# Editing a minibinder against thiamine-phosphate synthase

The target is thiamine-phosphate synthase from Pseudomonadota.

Target sequence: MISGLYAITPDEADTDLLLAKVEAALQGGIRVLQYRNKQASYKLQTQQASAILPLCKQHQVPFIINDSVELCLALNADGVHIGADDGNIAEVKARLGANKILGASCYNRFDLALSAQQAGATYVAFGACFASSTKPHAPVASLDLFKQANAQLHIPAVAIGGITLENVPSVIQAGANSIAVINAIFNADDVKLAAQQFARLFKESTLKATT

Starting binder sequence: SEIKKNILDFIDFVGSKKKYLKYNAASLDNLKKEVESAKEISESILLQAKFLMKLVVEYVEDTLDPKKDKISKKEKEEILKEAKKFLKEFEKLQ

Predicted structure:
């Protein structure tokens, strides 16, 4: 289920601009969309998420809400993404029910991923995989985590943080089931083209890794 | 049922105001399909309906702007009153 190009929305206050970018990303071949806007009021988050949901439905793309179980249930979105170190994954899983996607941020720690799977997570995410220009010294999630996940987990692993067209092949070779990007798609001059480039490269890299 | 009719009539009302309520109208399409296909109105549907009704009231009251959205003050007030009436009736029906 969770595989391919995973897009995460930017902190954009202009709902019309955000919807246009989301439509372009969907047309570009993203396979999962997460709504995230940490700078927005709950009112703005609610407006934006409720407007994005039908676009995702039209494209048959799973729509994931960051943090808010309440918003996910109220909109009947496809799932929620939370941090694994919060210690509440099993409680969130119980509130969501068996049919919703539950993603867990596990940072650079495989022990968190194993615990998240045991608690009922549907997928795990490791990051940041590469240093960012804004936080060049932040701890990095080793790509070896994806090899461990393939060997020891039954749920997909998503790579996030610093992913570019140049490093996608190494992430897929390491065994990531999905790659997550924010600004590499949504801050591109041509959002649809950027999504197409990532999606094509993901597909090509997956074929090479399996042959 | 009376609650099912209240929900569907609310959705139709918002759709009739799509010129001013485009995001709200779009968000109700999924709820409409769920309500129309349901044999019984589930707790999940009631949760969604209550949330989306409150969202419409809040949007009309706090965000819909006569100057930006080219709506008269009178028409905005009429939409707000009708949306609040649907929500109040929904709450009575539980």
């Amino acid at each position: 289920m969770i595989s391919g190009l995973y897009a995460i929305t930017p902190d954009e206050a202009d709902t019309d601009l955000l919807l246009a970018k989301v439509e372009a990303a969907l047309q570009g071949g993203i396979r999962v969309l997460q709504y995230r806007n940490k700078q927005a009021s709950y009112k703005l988050q609610t407006q934006q998420a409720s407007a994005i949901l039908p676009l995702c439905k039209q494209h048959q793309v799973p729509f994931i809400i960051n943090d808010s179980v309440e918003l996910c249930l109220a909109l009947n979105a496809d799932g929620v993404h939370i941090g694994a170190d919060d210690g509440n994954i099993a409680e969130v899983k119980a509130r969501l029910g068996a049919n919703k996607i539950l993603g867990a941020s596990c940072y650079n720690r495989f022990d968190l991923a194993l615990s998240a799977q045991q608690a009922g997570a549907t997928y795990v995410a490791f990051g940041a995989c590469f240093a960012s220009s804004t936080k060049p010294h932040a701890p990095v999630a080793s790509l070896d985590l994806f090899k461990q996940a393939n060997a020891q987990l039954h749920i997909p692993a998503v790579a996030i943080g610093g992913i570019t067209l140049e490093n996608v092949p190494s992430v897929i070779q390491a065994g990531a089931n999905s790659i997550a990007v924010i600004n590499a798609i949504f801050n591109a001059d041509d959002v649809k083209l950027a999504a197409q480039q990532f999606a094509r490269l993901f597909k090509e890299s997956t074929l090479k890794a399996t042959t | 049922s009376e609650i099912k009719k209240n929900i569907l009539d609310f959705i139709d009302f918002v759709g009739s105001k799509k010129k001013y309520l485009k995001y709200n109208a779009a968000s109700l399409d999924n709820l409409k399909k769920e309500v129309e296909s349901a044999k019984e109105i589930s707790e999940s549907i009631l949760l969604q309906a209550k949330f989306l009704m409150k969202l419409v009231v809040e949007y009309v009251e706090d965000t819909l702007d006569p100057k930006k959205d080219k709506i008269s003050k009178k028409e905005k007030e009429e939409i707000l009153k009708e949306a609040k009436k649907f929500l109040k009736e929904f709450e009575k029906l539980q």

Every structure and every effect on binding described here is a computational prediction, with nothing measured in the laboratory.

## Round 1: F51I

The F51I variant, edited in binder helix 3, is predicted to lose affinity for the target. The binder's F51 ring rests against target T46, L71 and A74, whereas the isoleucine version cannot be placed reliably on the target. A shorter, branched side chain probably fails to span this largely nonpolar patch. F51 stays.

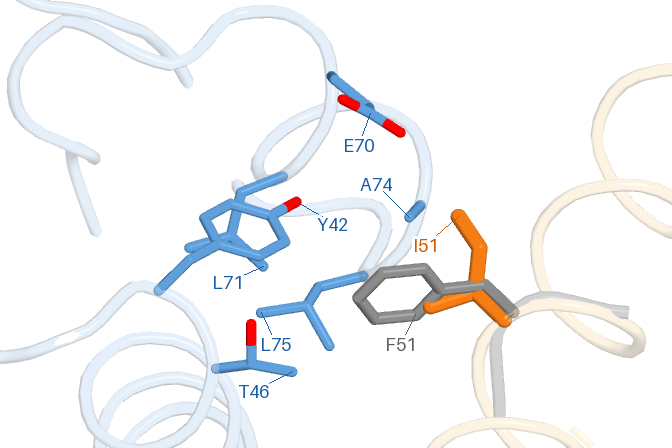
F51I overlaid on the earlier design's pose, with the old side chain in gray, the new one in orange, and target residues including T46, L71 and A74 in blue. Here and below, any dashes link polar atoms that lie close in one sampled model; the text counts only contacts that most of the models share.

## Round 2: N30L

The computed verdict on N30L, in helix 2, is greatly improved binding. Asparagine only grazes target K57, while leucine nestles against target L53, P54 and K57. Nearby, binder A26 gains contact with target P54, and binder S27 forms hydrogen bonds to target S50. Leucine likely suits the greasy surface formed by a leucine, a proline and the hydrocarbon stem of a lysine. N30L is carried forward.

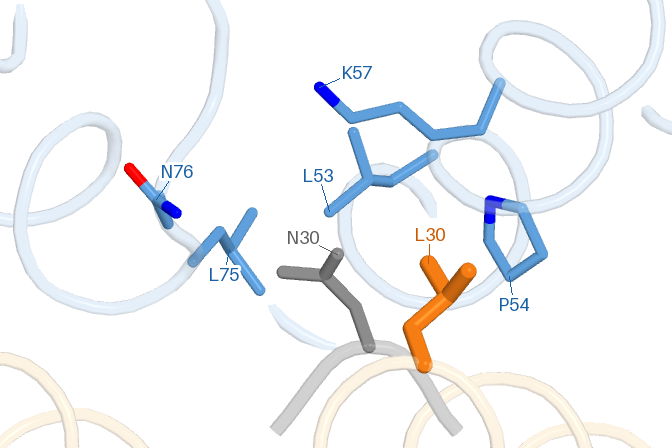
N30L beside target L53, P54 and K57.

## Round 3: L55Q

With L55Q in helix 3, the binder is expected to bind less well. Leucine lies against target T46 and Q47; glutamine instead hydrogen-bonds to the target's T46 backbone and S50. Binder K22 gains a salt bridge to target D16, but binder A26 loses target P54 and binder S27 loses a hydrogen bond to target S50. The new polar contacts apparently do not repay the lost packing. L55 stays.

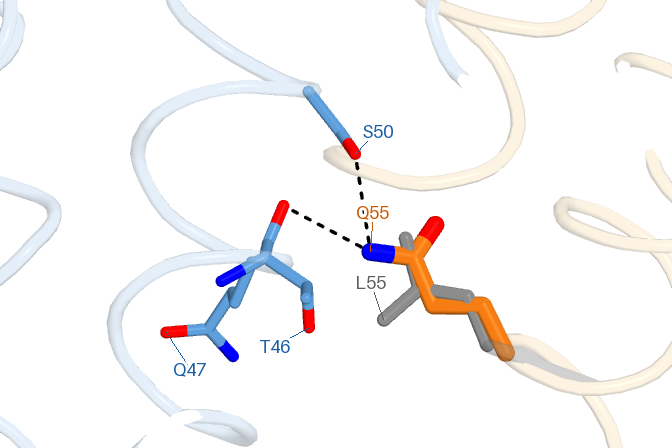
L55Q with target T46, Q47 and S50.

## Round 4: F51M

Following F51M, the target is predicted to be bound more weakly than by the best design so far. Binder F51 now covers target T46, L71, A74 and L75, and methionine reaches all of these except L71. Hydrophobicity alone seems insufficient here, since a flexible chain lacks the breadth and rigidity of a ring. The edit is dropped.

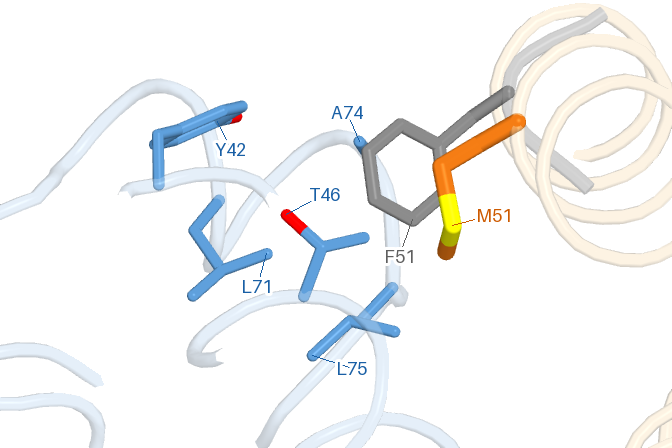
F51M among target T46, L71, A74 and L75.

## Round 5: L55F

The L55F variant is expected to lose affinity. Phenylalanine meets target T46 and Q47 just as leucine does, but contacts change on helix 2. Binder K22 gains a salt bridge to target D16, while binder A26 leaves target P54 and binder S27 gives up its hydrogen bonds to target S50. The bulkier ring may shift how the whole binder sits. Leucine is kept.

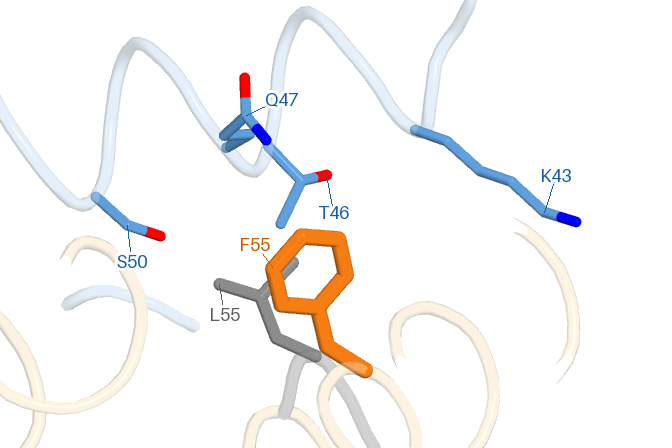
L55F near target K43, T46, Q47 and S50.

## Round 6: L55N

For L55N, the prediction is sharply reduced binding. Leucine's packing against target T46 and Q47 gives way to faint contact with target T46 and S50, and binder Y59 no longer leans on target Q47. Asparagine is close to leucine in size but polar, so it probably pays to shed water while gaining little in return. The edit is discarded.

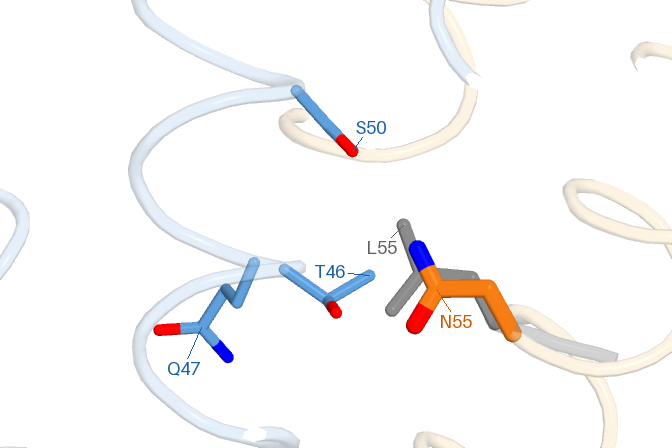
L55N alongside target T46, Q47 and S50.

## Round 7: F51D

With F51D in place, modelled binding is far weaker. The variant has no dependable bound arrangement, so its contacts cannot be described. The likely trouble is that it removes the ring covering target T46, L71, A74 and L75 and offers that patch a small, charged group that is costly to bury. F51 remains.

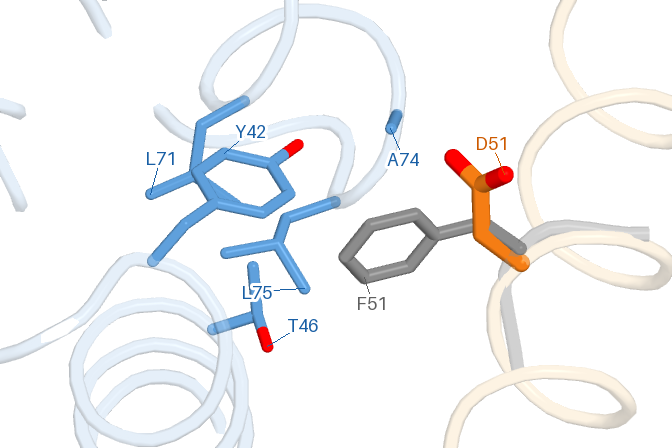
F51D overlaid on the earlier design's pose, near target T46, L71, A74 and L75.

## Round 8: Q48V

After Q48V, in helix 3, the target is predicted to be bound much less well than by the best design so far. Binder Q48 lies against N76 in a target loop, and with valine the binder's placement becomes uncertain. Valine may be too short and nonpolar for this spot, and it is also less comfortable in a helix. Q48 is retained.

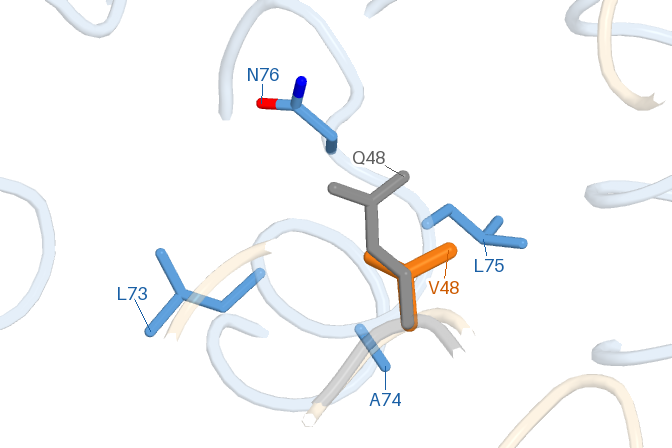
Q48V superimposed on the earlier design's pose, beside target L73, A74, L75 and N76.

## Round 9: S27E

The S27E variant, edited in helix 2, is expected to suffer a large loss of affinity. Serine hydrogen-bonds to both the side chain and backbone of target S50, whereas glutamate yields no trustworthy model of the complex. The two helices approach closely here, probably leaving little room for a long, charged side chain. The edit is not kept.

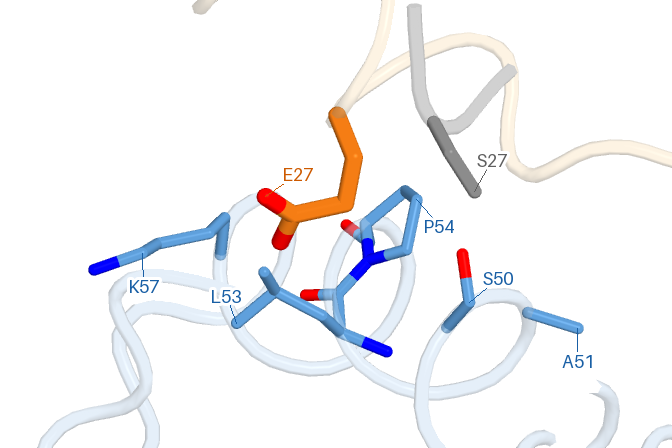
S27E overlaid on the earlier design's pose, with target S50, A51, L53, P54 and K57.

## Round 10: E58D

The computed verdict on E58D, in helix 3, is improved binding. Glutamate only brushes target K43, and aspartate has no lasting contact with the target, so local contacts do not explain the result. The benefit may be indirect: new hydrogen bonds join binder E34 to target N76 and binder T63 to target Q47, although binder Y59 loses its packing there. E58D joins N30L in the best design so far.

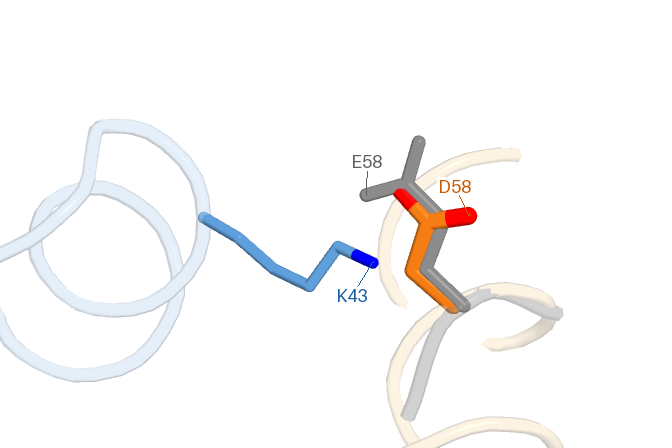
E58D with target K43.

## Round 11: L55S

With L55S, the binder is predicted to hold the target less tightly. Serine hardly reaches target T46, where leucine fits against both T46 and Q47. Helix 2 also changes partners: binder Y23 trades target L19 and A51 for Q47, and binder A26 trades target P54 for A51. A small polar residue probably leaves this site underfilled. L55 stays.

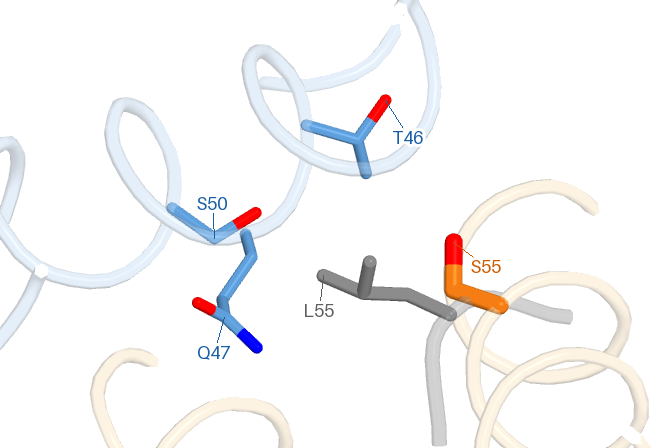
L55S next to target T46, Q47 and S50.

## Round 12: T63S

Following T63S, in helix 3, the target is expected to be bound about as well as by the best design so far. Threonine's hydrogen bond to target Q47 fades to a glancing contact, and binder Q48 loses its packing against target L75. This suggests that neither contact is essential. With no clear gain, T63 is kept.

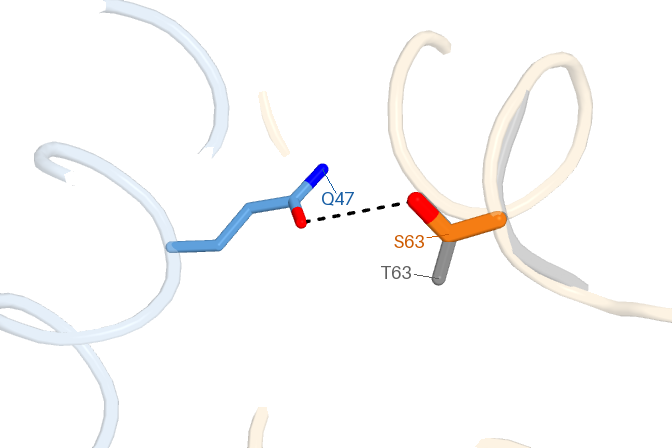
T63S beside target Q47.

## Round 13: D58N

The D58N variant is predicted to lose affinity. Unlike aspartate, asparagine lightly touches target K43 and Q47. Target Q47 also exchanges its hydrogen bond with binder T63 for one with the backbone of binder L55, and packs against binder Y59. Because aspartate outranks both the longer glutamate and the neutral asparagine, short length and negative charge may matter together. D58 remains.

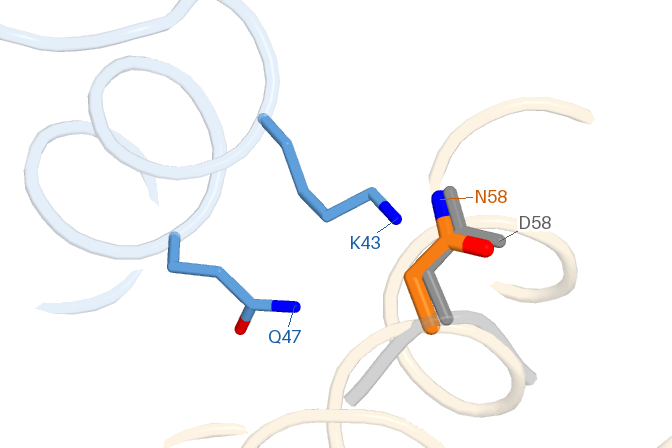
D58N near target K43 and Q47.

## Round 14: T63D

The modelled result of T63D is reduced binding. Aspartate replaces threonine's hydrogen bond to target Q47 with a salt bridge to target K43, while binder E34 loses its hydrogen bond to target N76. A new salt bridge need not help: this one may compete with neighbouring binder D62 for the same lysine and crowd negative charges together. The edit is dropped.

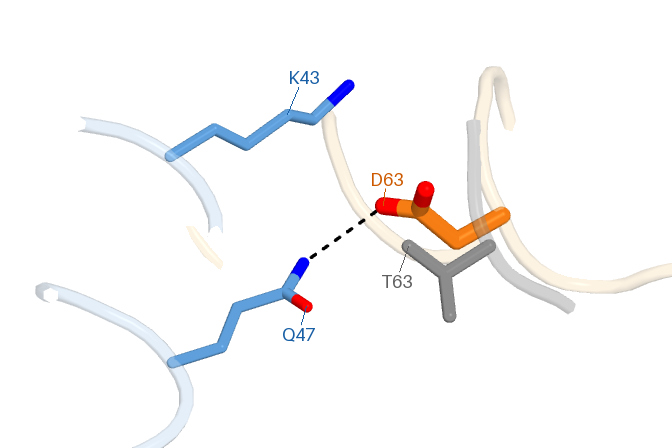
T63D with target K43 and Q47.

## Round 15: I3L

With I3L in helix 1, the binder is expected to bind about the same. Neither isoleucine nor leucine makes sustained contact with the target. Exchanging similar hydrophobic residues away from the interface plausibly leaves the binding face undisturbed. I3 is retained.

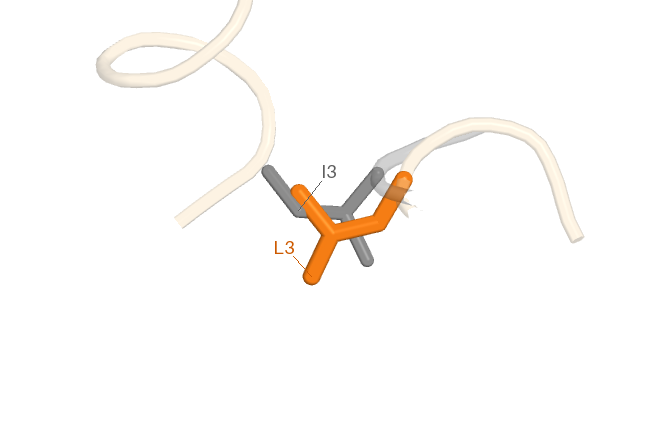
I3L, with no target residue close enough to be drawn.

## Round 16: Y59Q

After Y59Q, in helix 3, predicted binding is weaker than for the best design so far. Tyrosine only skims target Q47, and glutamine forms a hydrogen bond to it. However, binder T63 loses its own bond to that residue, binder E34 loses its bond to target N76, and binder Q48 slips off target L75. The local gain seems to be outweighed by these losses. Y59 stays.

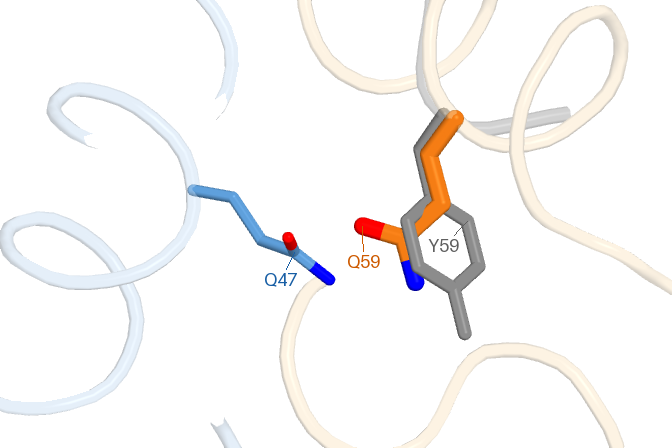
Y59Q alongside target Q47.

## Round 17: S27V

The S27V variant is predicted to gain affinity. Valine gives up serine's hydrogen bonds to target S50 and instead fits against target S50 and P54, though binder Q48 loses its packing with target L75. Taken with the glutamate result, this suggests a site for a compact, uncharged residue, where valine extends the nonpolar contact made by binder L30. S27V is carried forward.

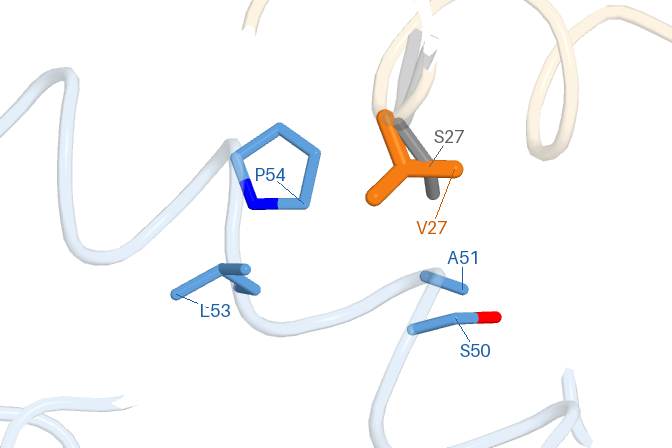
S27V among target S50, A51, L53 and P54.

## Round 18: Y23H

The computed verdict on Y23H, in helix 2, is essentially unchanged binding. Histidine keeps tyrosine's packing against target L19 and A51 but lacks its hydrogen bond to target D16. Elsewhere, binder D58 comes into contact with target K43. The ring's packing may matter more here than the hydrogen bond. Y23 is kept.

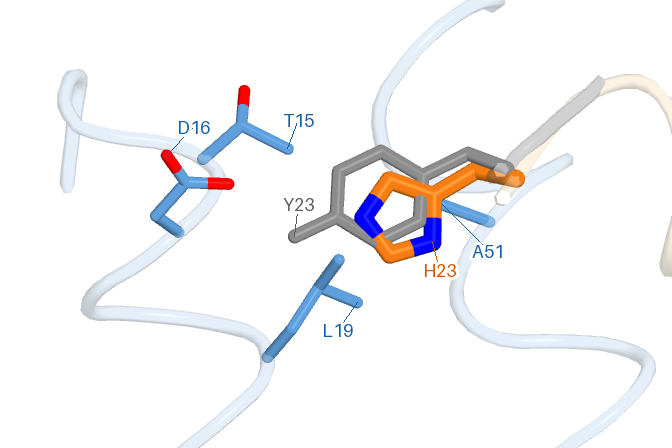
Y23H near target T15, D16, L19 and A51.

## What this target wants from a binder

The best design overall carries N30L, E58D and S27V. It is predicted to bind far better than the starting design, and its interface is modelled with confidence.

Final binder sequence: SEIKKNILDFIDFVGSKKKYLKYNAAVLDLLKKEVESAKEISESILLQAKFLMKLVVDYVEDTLDPKKDKISKKEKEEILKEAKKFLKEFEKLQ

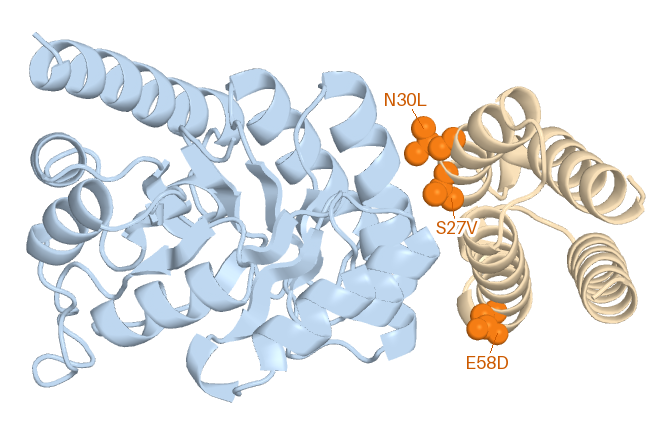
The whole final complex, with the target in pale blue, the binder in pale orange, and side chains that differ from the start as orange spheres.

The predictions favor well-fitted nonpolar side chains on binder helices 2 and 3. On helix 2, that means a compact valine at position 27 against target S50 and P54, and leucine at 30 against target L53, P54 and K57, supported by binder A26. At binder position 23, either a tyrosine or a histidine ring serves to cover target L19 and A51.

On helix 3, they favor phenylalanine at position 51, spanning target T46, L71, A74 and L75, and leucine at 55 against target T46 and Q47. Binder L47, which no round tests, adds packing against target L73 and A74.

Polar residues border this core. Binder Q48 and E34 meet target N76, binder D62 pairs with target K43, and binder T63 hydrogen-bonds to target Q47, although serine does about as well at 63. Aspartate is favored at binder position 58 despite making no steady contact.

The predictions argue most strongly against aspartate at binder position 51, glutamate at 27, asparagine at 55 and valine at 48. They also disfavor isoleucine or methionine at 51, and glutamine, serine or phenylalanine at 55. As L55Q, Y59Q and T63D suggest, a new hydrogen bond or salt bridge should be weighed against the contacts it displaces across the whole interface.